The target is the prophage Qin DNA packaging protein NU1-like protein, from Enterobacteriaceae.

Target sequence: MCLMAIAKTTYEEKLLIARWELTAEQAVTQQLKNEVSKGKLIDTGFCIFALSKLAMALSSTLDSIPLSMQRQFPDLTPRHLDHLKTLIAKGANQCARAGDKLPDLLDEYIRATTE

Starting minibinder sequence: MSEIERTYEQALSRAERLARENGDEESLRRIRRLRKEGEEAFEKDPNGEEAALIAARMAFLSMAVKLKNQ

Predicted structure:
Amino acid sequence: MCLMAIAKTTYEEKLLIARWELTAEQAVTQQLKNEVSKGKLIDTGFCIFALSKLAMALSSTLDSIPLSMQRQFPDLTPRHLDHLKTLIAKGANQCARAGDKLPDLLDEYIRATTE
Amino acid sequence: MSEIERTYEQALSRAERLARENGDEESLRRIRRLRKEGEEAFEKDPNGEEAALIAARMAFLSMAVKLKNQ
């Protein structure tokens, strides 16, 4: 009974994250779920390391978006490109603020899985 | 683990330079605060979960600061 409750709590938290619509975030969520199921490697630095790698890959991808848009649509004005950069920066900041909550989420998960 | 810490500290330092060049005091405060939180975590256990969480937060903050100030 306790094991089933623990798994449900973790799953609910990951569904919340998935609503942020990051393709790589869904992959990281699945990886975390798989490692918790194995009960070994696990809640440790690998999952958090994977999140860090995801952030670096996302940064690289987001850096390229305004240039890619300008190449594909040469008639975009500097004003349109600046607005795009602003939207991207706002999204990145939302990710950073969500990242700041990771310690609270981990504490909540540990309490649900060990108590 | 010191290698992981070094990687993310380098990214944060680059973001910090961009923030400083742009006068982005909000980002500089966030970077300083995160470094202060990280000092205790890395000293206590550089291979621990707290240190790994700091590294992940450094990566996300570096991304946000870089994209804001480029």

The structures and binding outcomes described here are all predictions, with no experimental measurements behind them.

## Mutant 1: positions 26 and 63

Changing the binder's glutamate 26 to leucine and methionine 63 to glutamine is predicted to leave it much weaker than the starting design. No reliable complex emerges. Originally, Glu26 forms a salt bridge with target Arg97, and Met63 rests against target Leu58, Ser59 and Ala92. Either losing the charge pair or placing an amide in that largely nonpolar patch could be responsible.

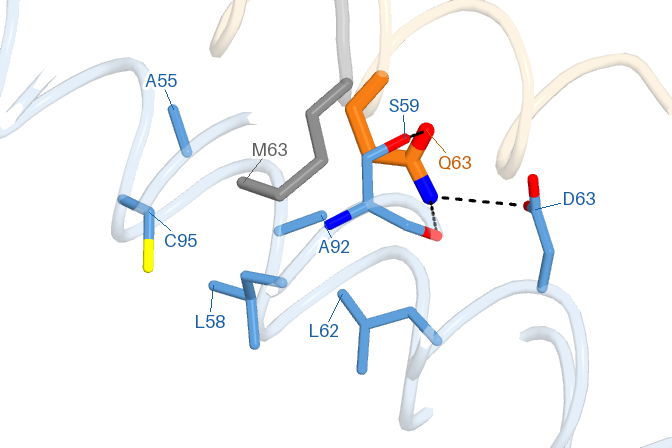
Methionine 63 to glutamine, with the old side chain gray, the new one orange, and target residues including Leu58, Ser59 and Ala92 blue. In every panel, a dashed line is a polar contact in that particular model; the description keeps to bonds found in a majority of the models.

## Mutant 2: positions 26, 52 and 60

In the calculations, glutamate 26 to glutamine, alanine 52 to glycine and phenylalanine 60 to valine together weaken binding greatly. The binder's placement becomes uncertain. Ala52 had touched target Ile48, and Phe60 target Ala55, Cys95 and Ala96. Shrinking both plausibly costs hydrophobic contact, and glycine may also loosen the binder's third helix.

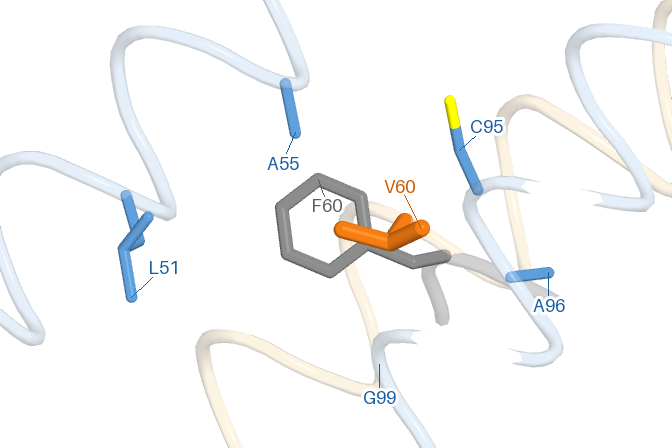
Phenylalanine 60 to valine, beside target Ala55, Cys95 and Ala96.

## Mutant 3: positions 60 and 66

Phenylalanine 60 to leucine with lysine 66 to leucine is predicted to be unfavorable for binding. Leu60 still meets target Ala55 and Ala96 but no longer reaches Cys95. Leu66 gives up the salt bridge to target Asp63 and only grazes Ser59. Hydrophobicity alone seems a poor substitute for the ring's reach or the lysine's charge.

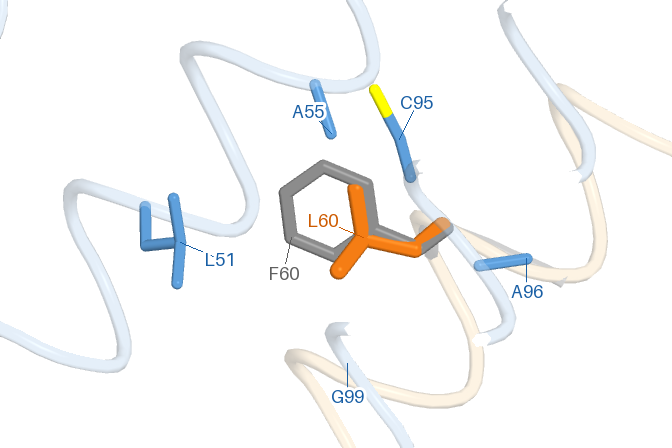
Phenylalanine 60 to leucine, beside target Ala55, Cys95 and Ala96.

## Mutant 4: position 7

Introducing threonine 7 to isoleucine into the binder's first helix keeps its predicted affinity about the same. Thr7 has no consistent partner, whereas Ile7 lies against target Phe49, Ser52, Lys53 and Met56. Binder Glu3 also gains a salt bridge to target Lys53, while binder Tyr8 leaves target Ser52. The added contacts bring no evident benefit, and the starting design remains the running best.

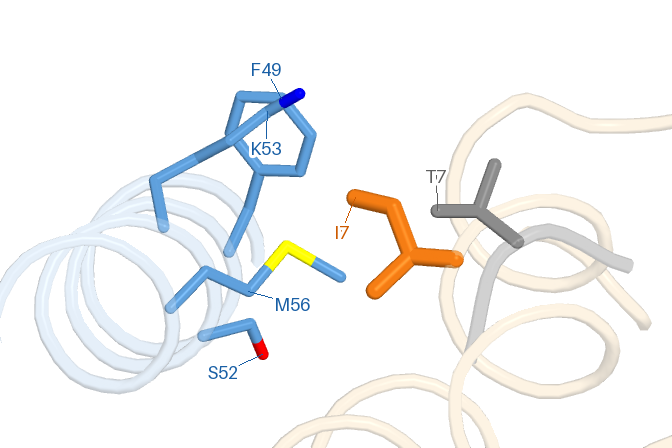
Threonine 7 to isoleucine, with target Phe49, Ser52, Lys53 and Met56.

## Mutant 5: position 56

Against the running best, alanine 56 to glutamate is computed to be weaker. Ala56, in the third helix, sits close enough to target Ser52 for a backbone hydrogen bond; the mutant has no dependable bound structure. A carboxylate is probably costly to shield from water near target Ile48, Leu51 and Leu102.

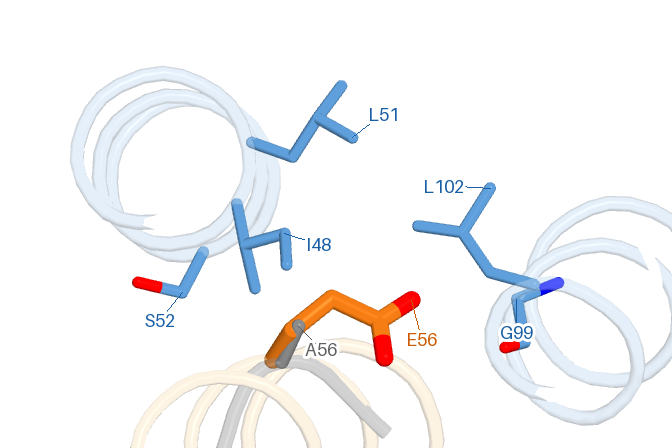
Alanine 56 to glutamate, among target Ile48, Leu51, Ser52 and Leu102.

## Mutant 6: positions 49, 55 and 56

For glutamate 49 to valine, alanine 55 to leucine and alanine 56 to valine, modelled binding is roughly steady. Val49 keeps the contact with target Leu106, and Leu55 stays peripheral. Val56 trades the hydrogen bond for packing against target Ile48, Leu51 and Leu102, suggesting that this site tolerates a modest nonpolar group. These mutations are not retained.

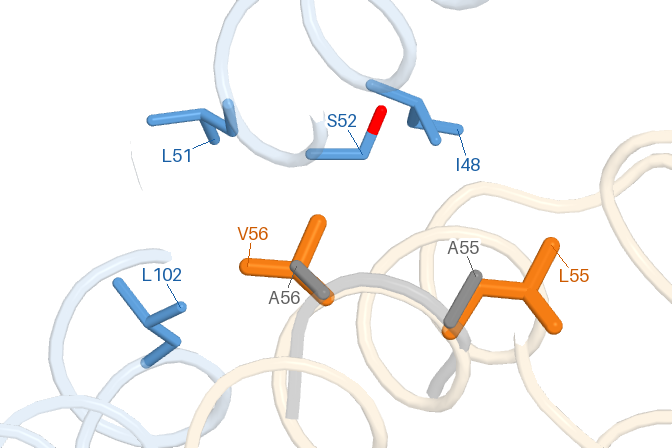
Alanine 56 to valine and alanine 55 to leucine, near target Ile48, Leu51 and Leu102.

## Mutant 7: positions 56 and 66

Switching alanine 56 to tryptophan and lysine 66 to glutamate is expected to give a much weaker binder. With no credible complex to inspect, the old contacts suggest two causes. The indole may be too bulky for the close approach to target Ser52, and Glu66 would confront target Asp63 with a like charge where there was a salt bridge.

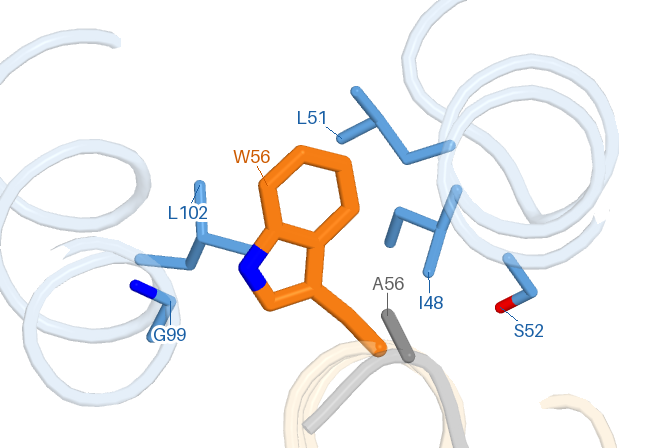
Alanine 56 to tryptophan, overlaid on the earlier design's pose near target Ile48, Leu51 and Ser52.

## Mutant 8: positions 30, 52 and 63

The calculations predict that arginine 30 to tryptophan, alanine 52 to threonine and methionine 63 to tyrosine weaken binding sharply. The bound arrangement is unresolved. Arg30's hydrogen bond to target Asn93 is presumably lost, Thr52 may crowd target Ile48, and a rigid tyrosine may fit poorly where flexible methionine lay between target Leu58 and Ala92.

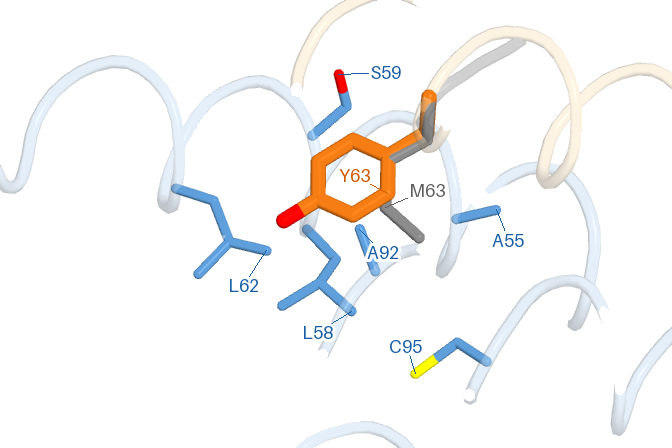
Methionine 63 to tyrosine, overlaid on the earlier design's pose near target Leu58, Ser59 and Ala92.

## Mutant 9: positions 53 and 67

Leucine 53 to isoleucine with leucine 67 to phenylalanine is predicted to be favorable for binding. Phe67 keeps the leucine's contacts with target Leu62, Asp63 and Ile88 and extends to Ser59, Ala89 and Ala92. Neighboring binder Lys66 gains a hydrogen bond to target Ser59. Ile53 holds target Ile48 and Pro103 but releases Leu102 and Leu106.

The broad ring, spanning two target helices, is the likelier source of the gain, although neither mutation is tested alone. Both enter the new running best.

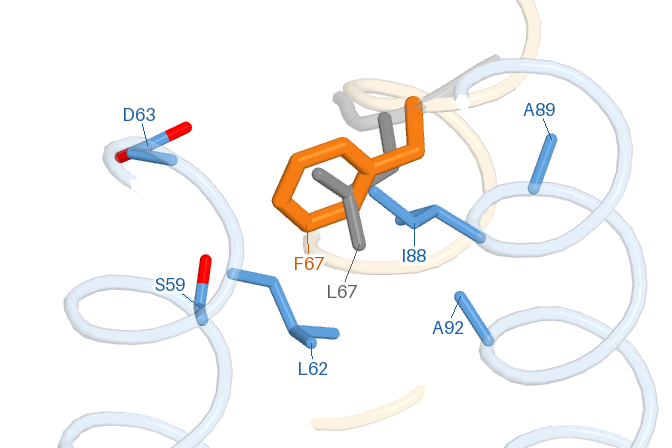
Leucine 67 to phenylalanine, with target Ser59, Leu62, Ile88, Ala89 and Ala92.

## Mutant 10: positions 57 and 66

Introducing arginine 57 to threonine and lysine 66 to tyrosine greatly lowers the binder's predicted affinity. In the running best, Arg57 pairs with target Asp100 and Lys66 with target Asp63. Neither replacement carries a positive charge, which may explain why the mutant finds no well-defined position on the target.

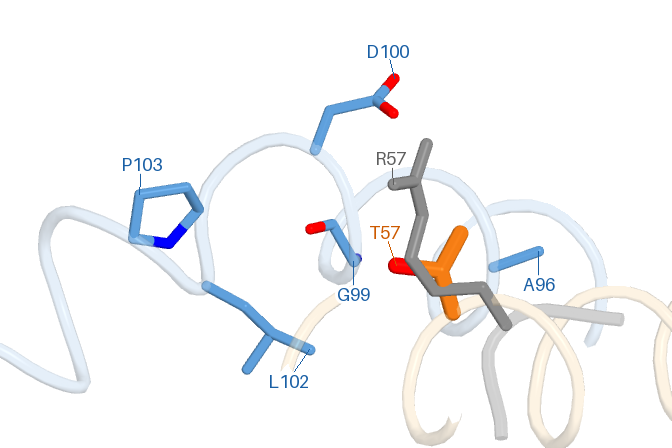
Arginine 57 to threonine, near target Gly99, Asp100 and Pro103.

## Mutant 11: positions 53, 59 and 68

Compared with the running best, the combination of isoleucine 53 to glutamate, alanine 59 to leucine and lysine 68 to leucine is modelled as far weaker. Leu59 and Leu68 firm up marginal contacts with target Ser52 and Ala89, respectively. Glu53, however, loses target Ile48 and keeps only Pro103. A charge on this hydrophobic patch may outweigh the extra packing.

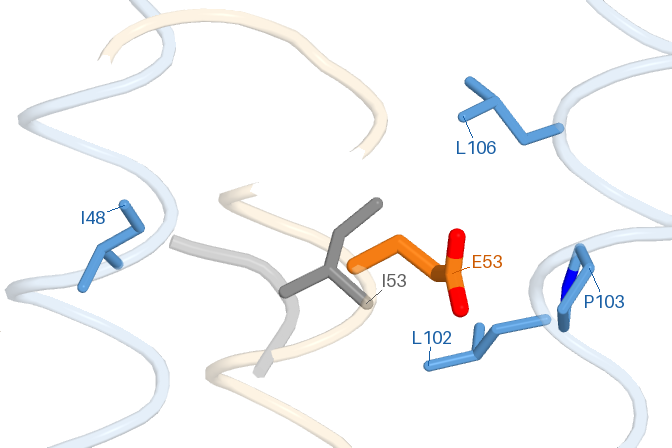
Isoleucine 53 to glutamate, among target Ile48, Leu102, Pro103 and Leu106.

## Mutant 12: positions 56 and 64

For alanine 56 to serine with alanine 64 to serine, predicted binding is lower. Ser56 touches target Ser52 without the earlier backbone hydrogen bond. Ser64 stays against target Ala92 and adds a hydrogen bond to Asn93, and further polar contacts appear elsewhere. These may fail to repay the cost of removing water from the new hydroxyls.

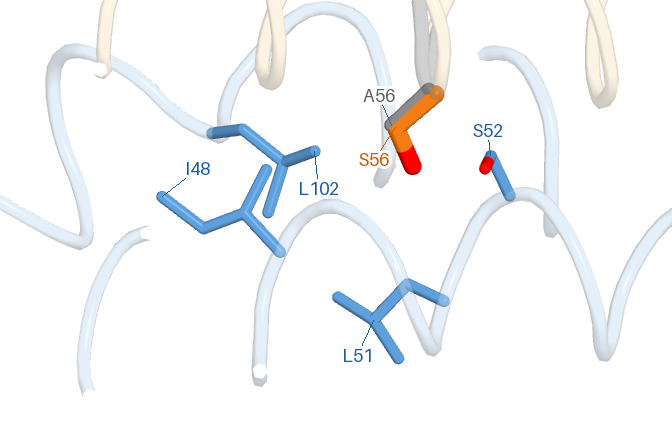
Alanine 56 to serine, beside target Ile48, Leu51 and Ser52.

## Mutant 13: position 7

Changing threonine 7 to isoleucine, now alongside Ile53 and Phe67, is predicted to make a stronger binder. Thr7 only brushes target Met56, while Ile7 settles against target Phe49 and Ser52. Binder Glu3 also meets target Phe49 and binder Gln70 hydrogen-bonds to the backbone of target Lys85, although binder Ile4 and Tyr8 lose contacts.

The mutation joins the running best. It was neutral in mutant 4, so its value apparently depends on the rest of the binder, in a way the contacts do not fully explain.

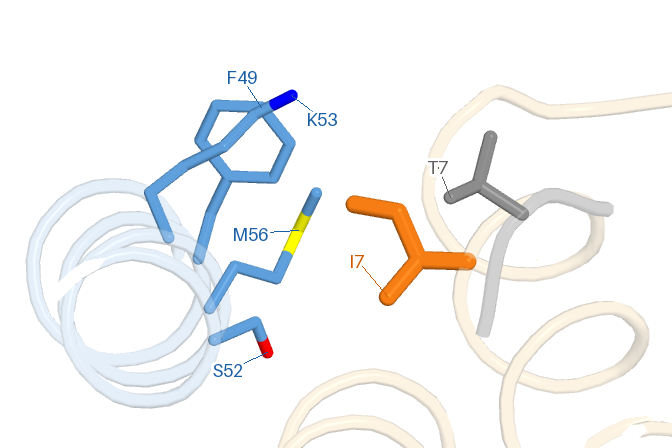
Threonine 7 to isoleucine, beside target Phe49, Ser52 and Met56.

## Mutant 14: positions 53 and 57

By computation, isoleucine 53 to leucine with arginine 57 to valine weakens binding severely. No trustworthy structure results. Leucine, replacing isoleucine against target Ile48 and Pro103, was already accommodated in the starting design. Suspicion therefore falls mainly on Val57, which cannot reproduce the salt bridge to target Asp100.

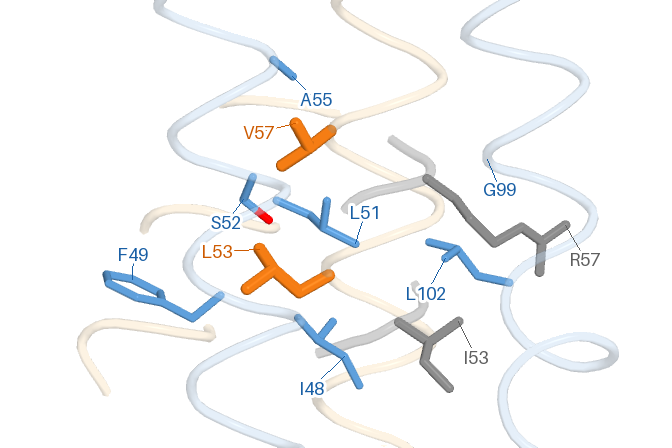
Arginine 57 to valine and isoleucine 53 to leucine, overlaid on the earlier design's pose with target Ile48, Gly99 and Leu102.

## Mutant 15: positions 57 and 63

Arginine 57 to tyrosine with methionine 63 to asparagine is expected to be highly unfavorable for binding. Tyr57 lies against target Gly99 and Leu102 but abandons Asp100. Asn63 hydrogen-bonds to the backbone of target Ala55, in place of methionine's packing with Leu58, Ser59, Ala92 and Cys95. Both residues find partners, yet these seem inadequate replacements for an ion pair and a nonpolar fit.

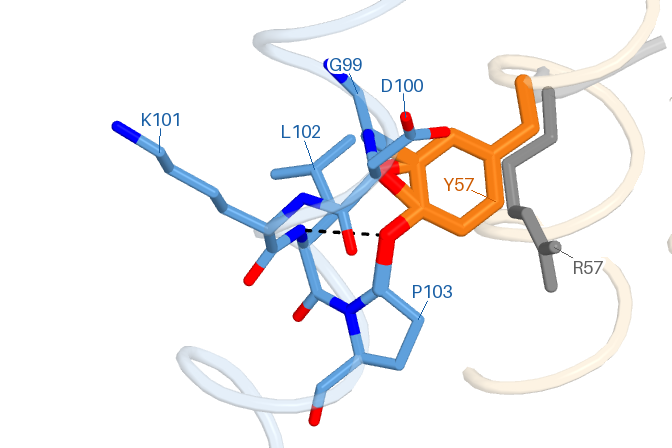
Arginine 57 to tyrosine, near target Gly99, Asp100 and Leu102.

## Mutant 16: positions 26, 60 and 61

Introducing glutamate 26 to isoleucine, phenylalanine 60 to valine and leucine 61 to isoleucine lowers computed affinity steeply. Binder positions 26 and 61 have little target contact before or after. Val60 retains target Cys95 and Ala96 but loses Ala55, so it appears too short to bridge the two target helices. Three new beta-branched residues may also destabilize the binder's own helices.

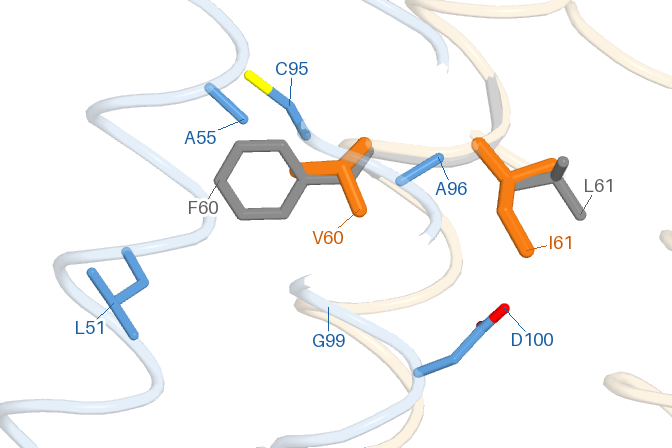
Phenylalanine 60 to valine and leucine 61 to isoleucine, with target Ala55, Cys95, Ala96 and Asp100.

## Mutant 17: positions 30, 63 and 66

Relative to the running best, arginine 30 to tryptophan, methionine 63 to serine and lysine 66 to glutamine give far weaker predicted binding. The new contacts cannot be assigned reliably. Serine probably leaves methionine's space beside target Leu58 and Cys95 unfilled, while the other mutations remove the arginine bonded to target Asn93 and the charge paired with target Asp63.

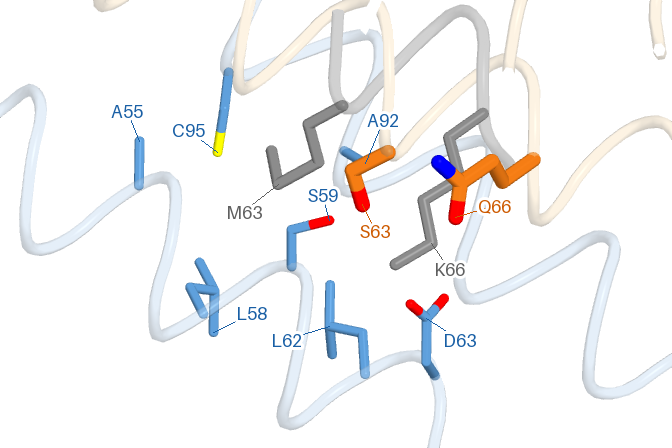
Methionine 63 to serine and lysine 66 to glutamine, near target Leu58, Ser59, Asp63 and Cys95.

## Mutant 18: positions 52 and 70

For alanine 52 to arginine with glutamine 70 to tryptophan, modelled binding is lower. Arg52 keeps target Ile48 and adds Gly45. Trp70 spreads over target Asp63, Pro66, Lys85 and Ile88 but forfeits the hydrogen bond to the Lys85 backbone. Meanwhile binder Ile7 leaves target Phe49 and Ser52 to binder Ile4 and Tyr8. The larger side chains may gain surface at the expense of the overall fit.

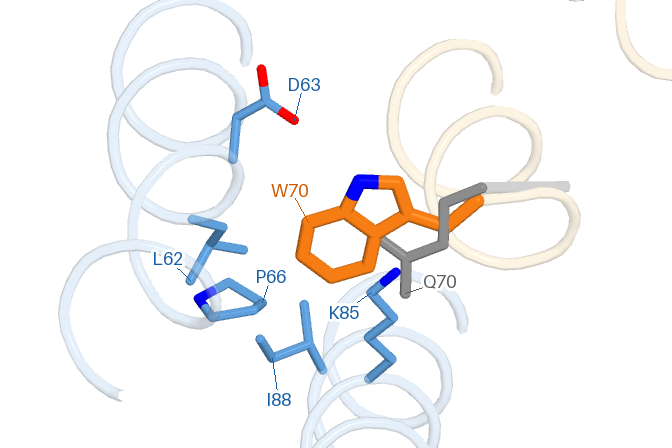
Glutamine 70 to tryptophan, with target Asp63, Pro66, Lys85 and Ile88.

## Mutant 19: positions 35, 49 and 59

Changing arginine 35 to lysine, glutamate 49 to isoleucine and alanine 59 to isoleucine is expected to leave the binder stronger. Position 35 makes no lasting target contact in either form. Ile49 loses target Thr44 but offers Leu106 a nonpolar partner, and Ile59 presses against target Leu51 and Ser52, where alanine scarcely reached the surface. Binder Ile4 gains target Thr44, Gly45 and Ile48, while binder Ile53 leaves target Ile48 and binder Ile7 leaves target Ser52.

Better hydrophobic matching is a plausible cause, though the separate contributions are unknown. All three mutations are kept.

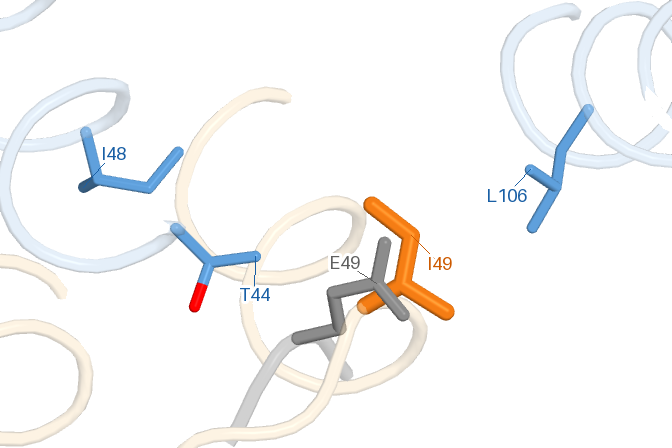
Glutamate 49 to isoleucine, beside target Thr44, Ile48 and Leu106.

## The final design and what the target favors

Mutant 19 is the best design overall, with predicted binding far stronger than at the start. It carries Ile7, Lys35, Ile49, Ile53, Ile59 and Phe67.

Final sequence: MSEIERIYEQALSRAERLARENGDEESLRRIRRLKKEGEEAFEKDPNGIEAAIIAARMIFLSMAVKFKNQ

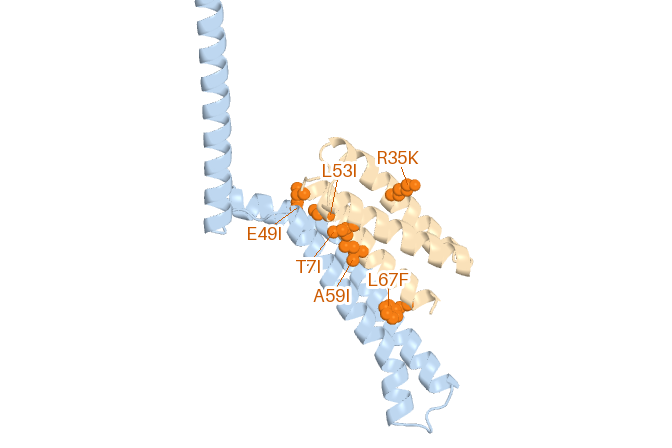
The whole final complex, with the target pale blue, the binder pale orange, and side chains that differ from the start as orange spheres.

The predictions favor a hydrophobic stripe along the binder's third helix. Isoleucines at binder positions 49 and 53 cover the patch around target Pro103 and Leu106, and another at 59 meets target Leu51. Binder Phe60 supplies a ring beside target Cys95 and Ala96, Met63 a flexible chain beside target Ala55 and Leu58, and Phe67 a ring between target Leu62 and Ile88. From the first helix, binder Ile4 and Ile7 extend this surface over target Ile48 and Phe49.

The favored designs also keep positive charges alongside the stripe, with binder Arg57 facing target Asp100 and Lys66 facing target Asp63. Binder Arg30 and Gln70 add hydrogen bonds to target Asn93 and the Lys85 backbone. Small nonpolar residues appear to suit binder positions 52, 56 and 64.

Most mutations come in groups, so these preferences are largely inferred. Within that limit, the predictions argue against removing either salt bridge, shrinking Phe60, making Met63 polar or aromatic, placing glutamate at binder position 53 or 56, and forcing a large ring into position 56.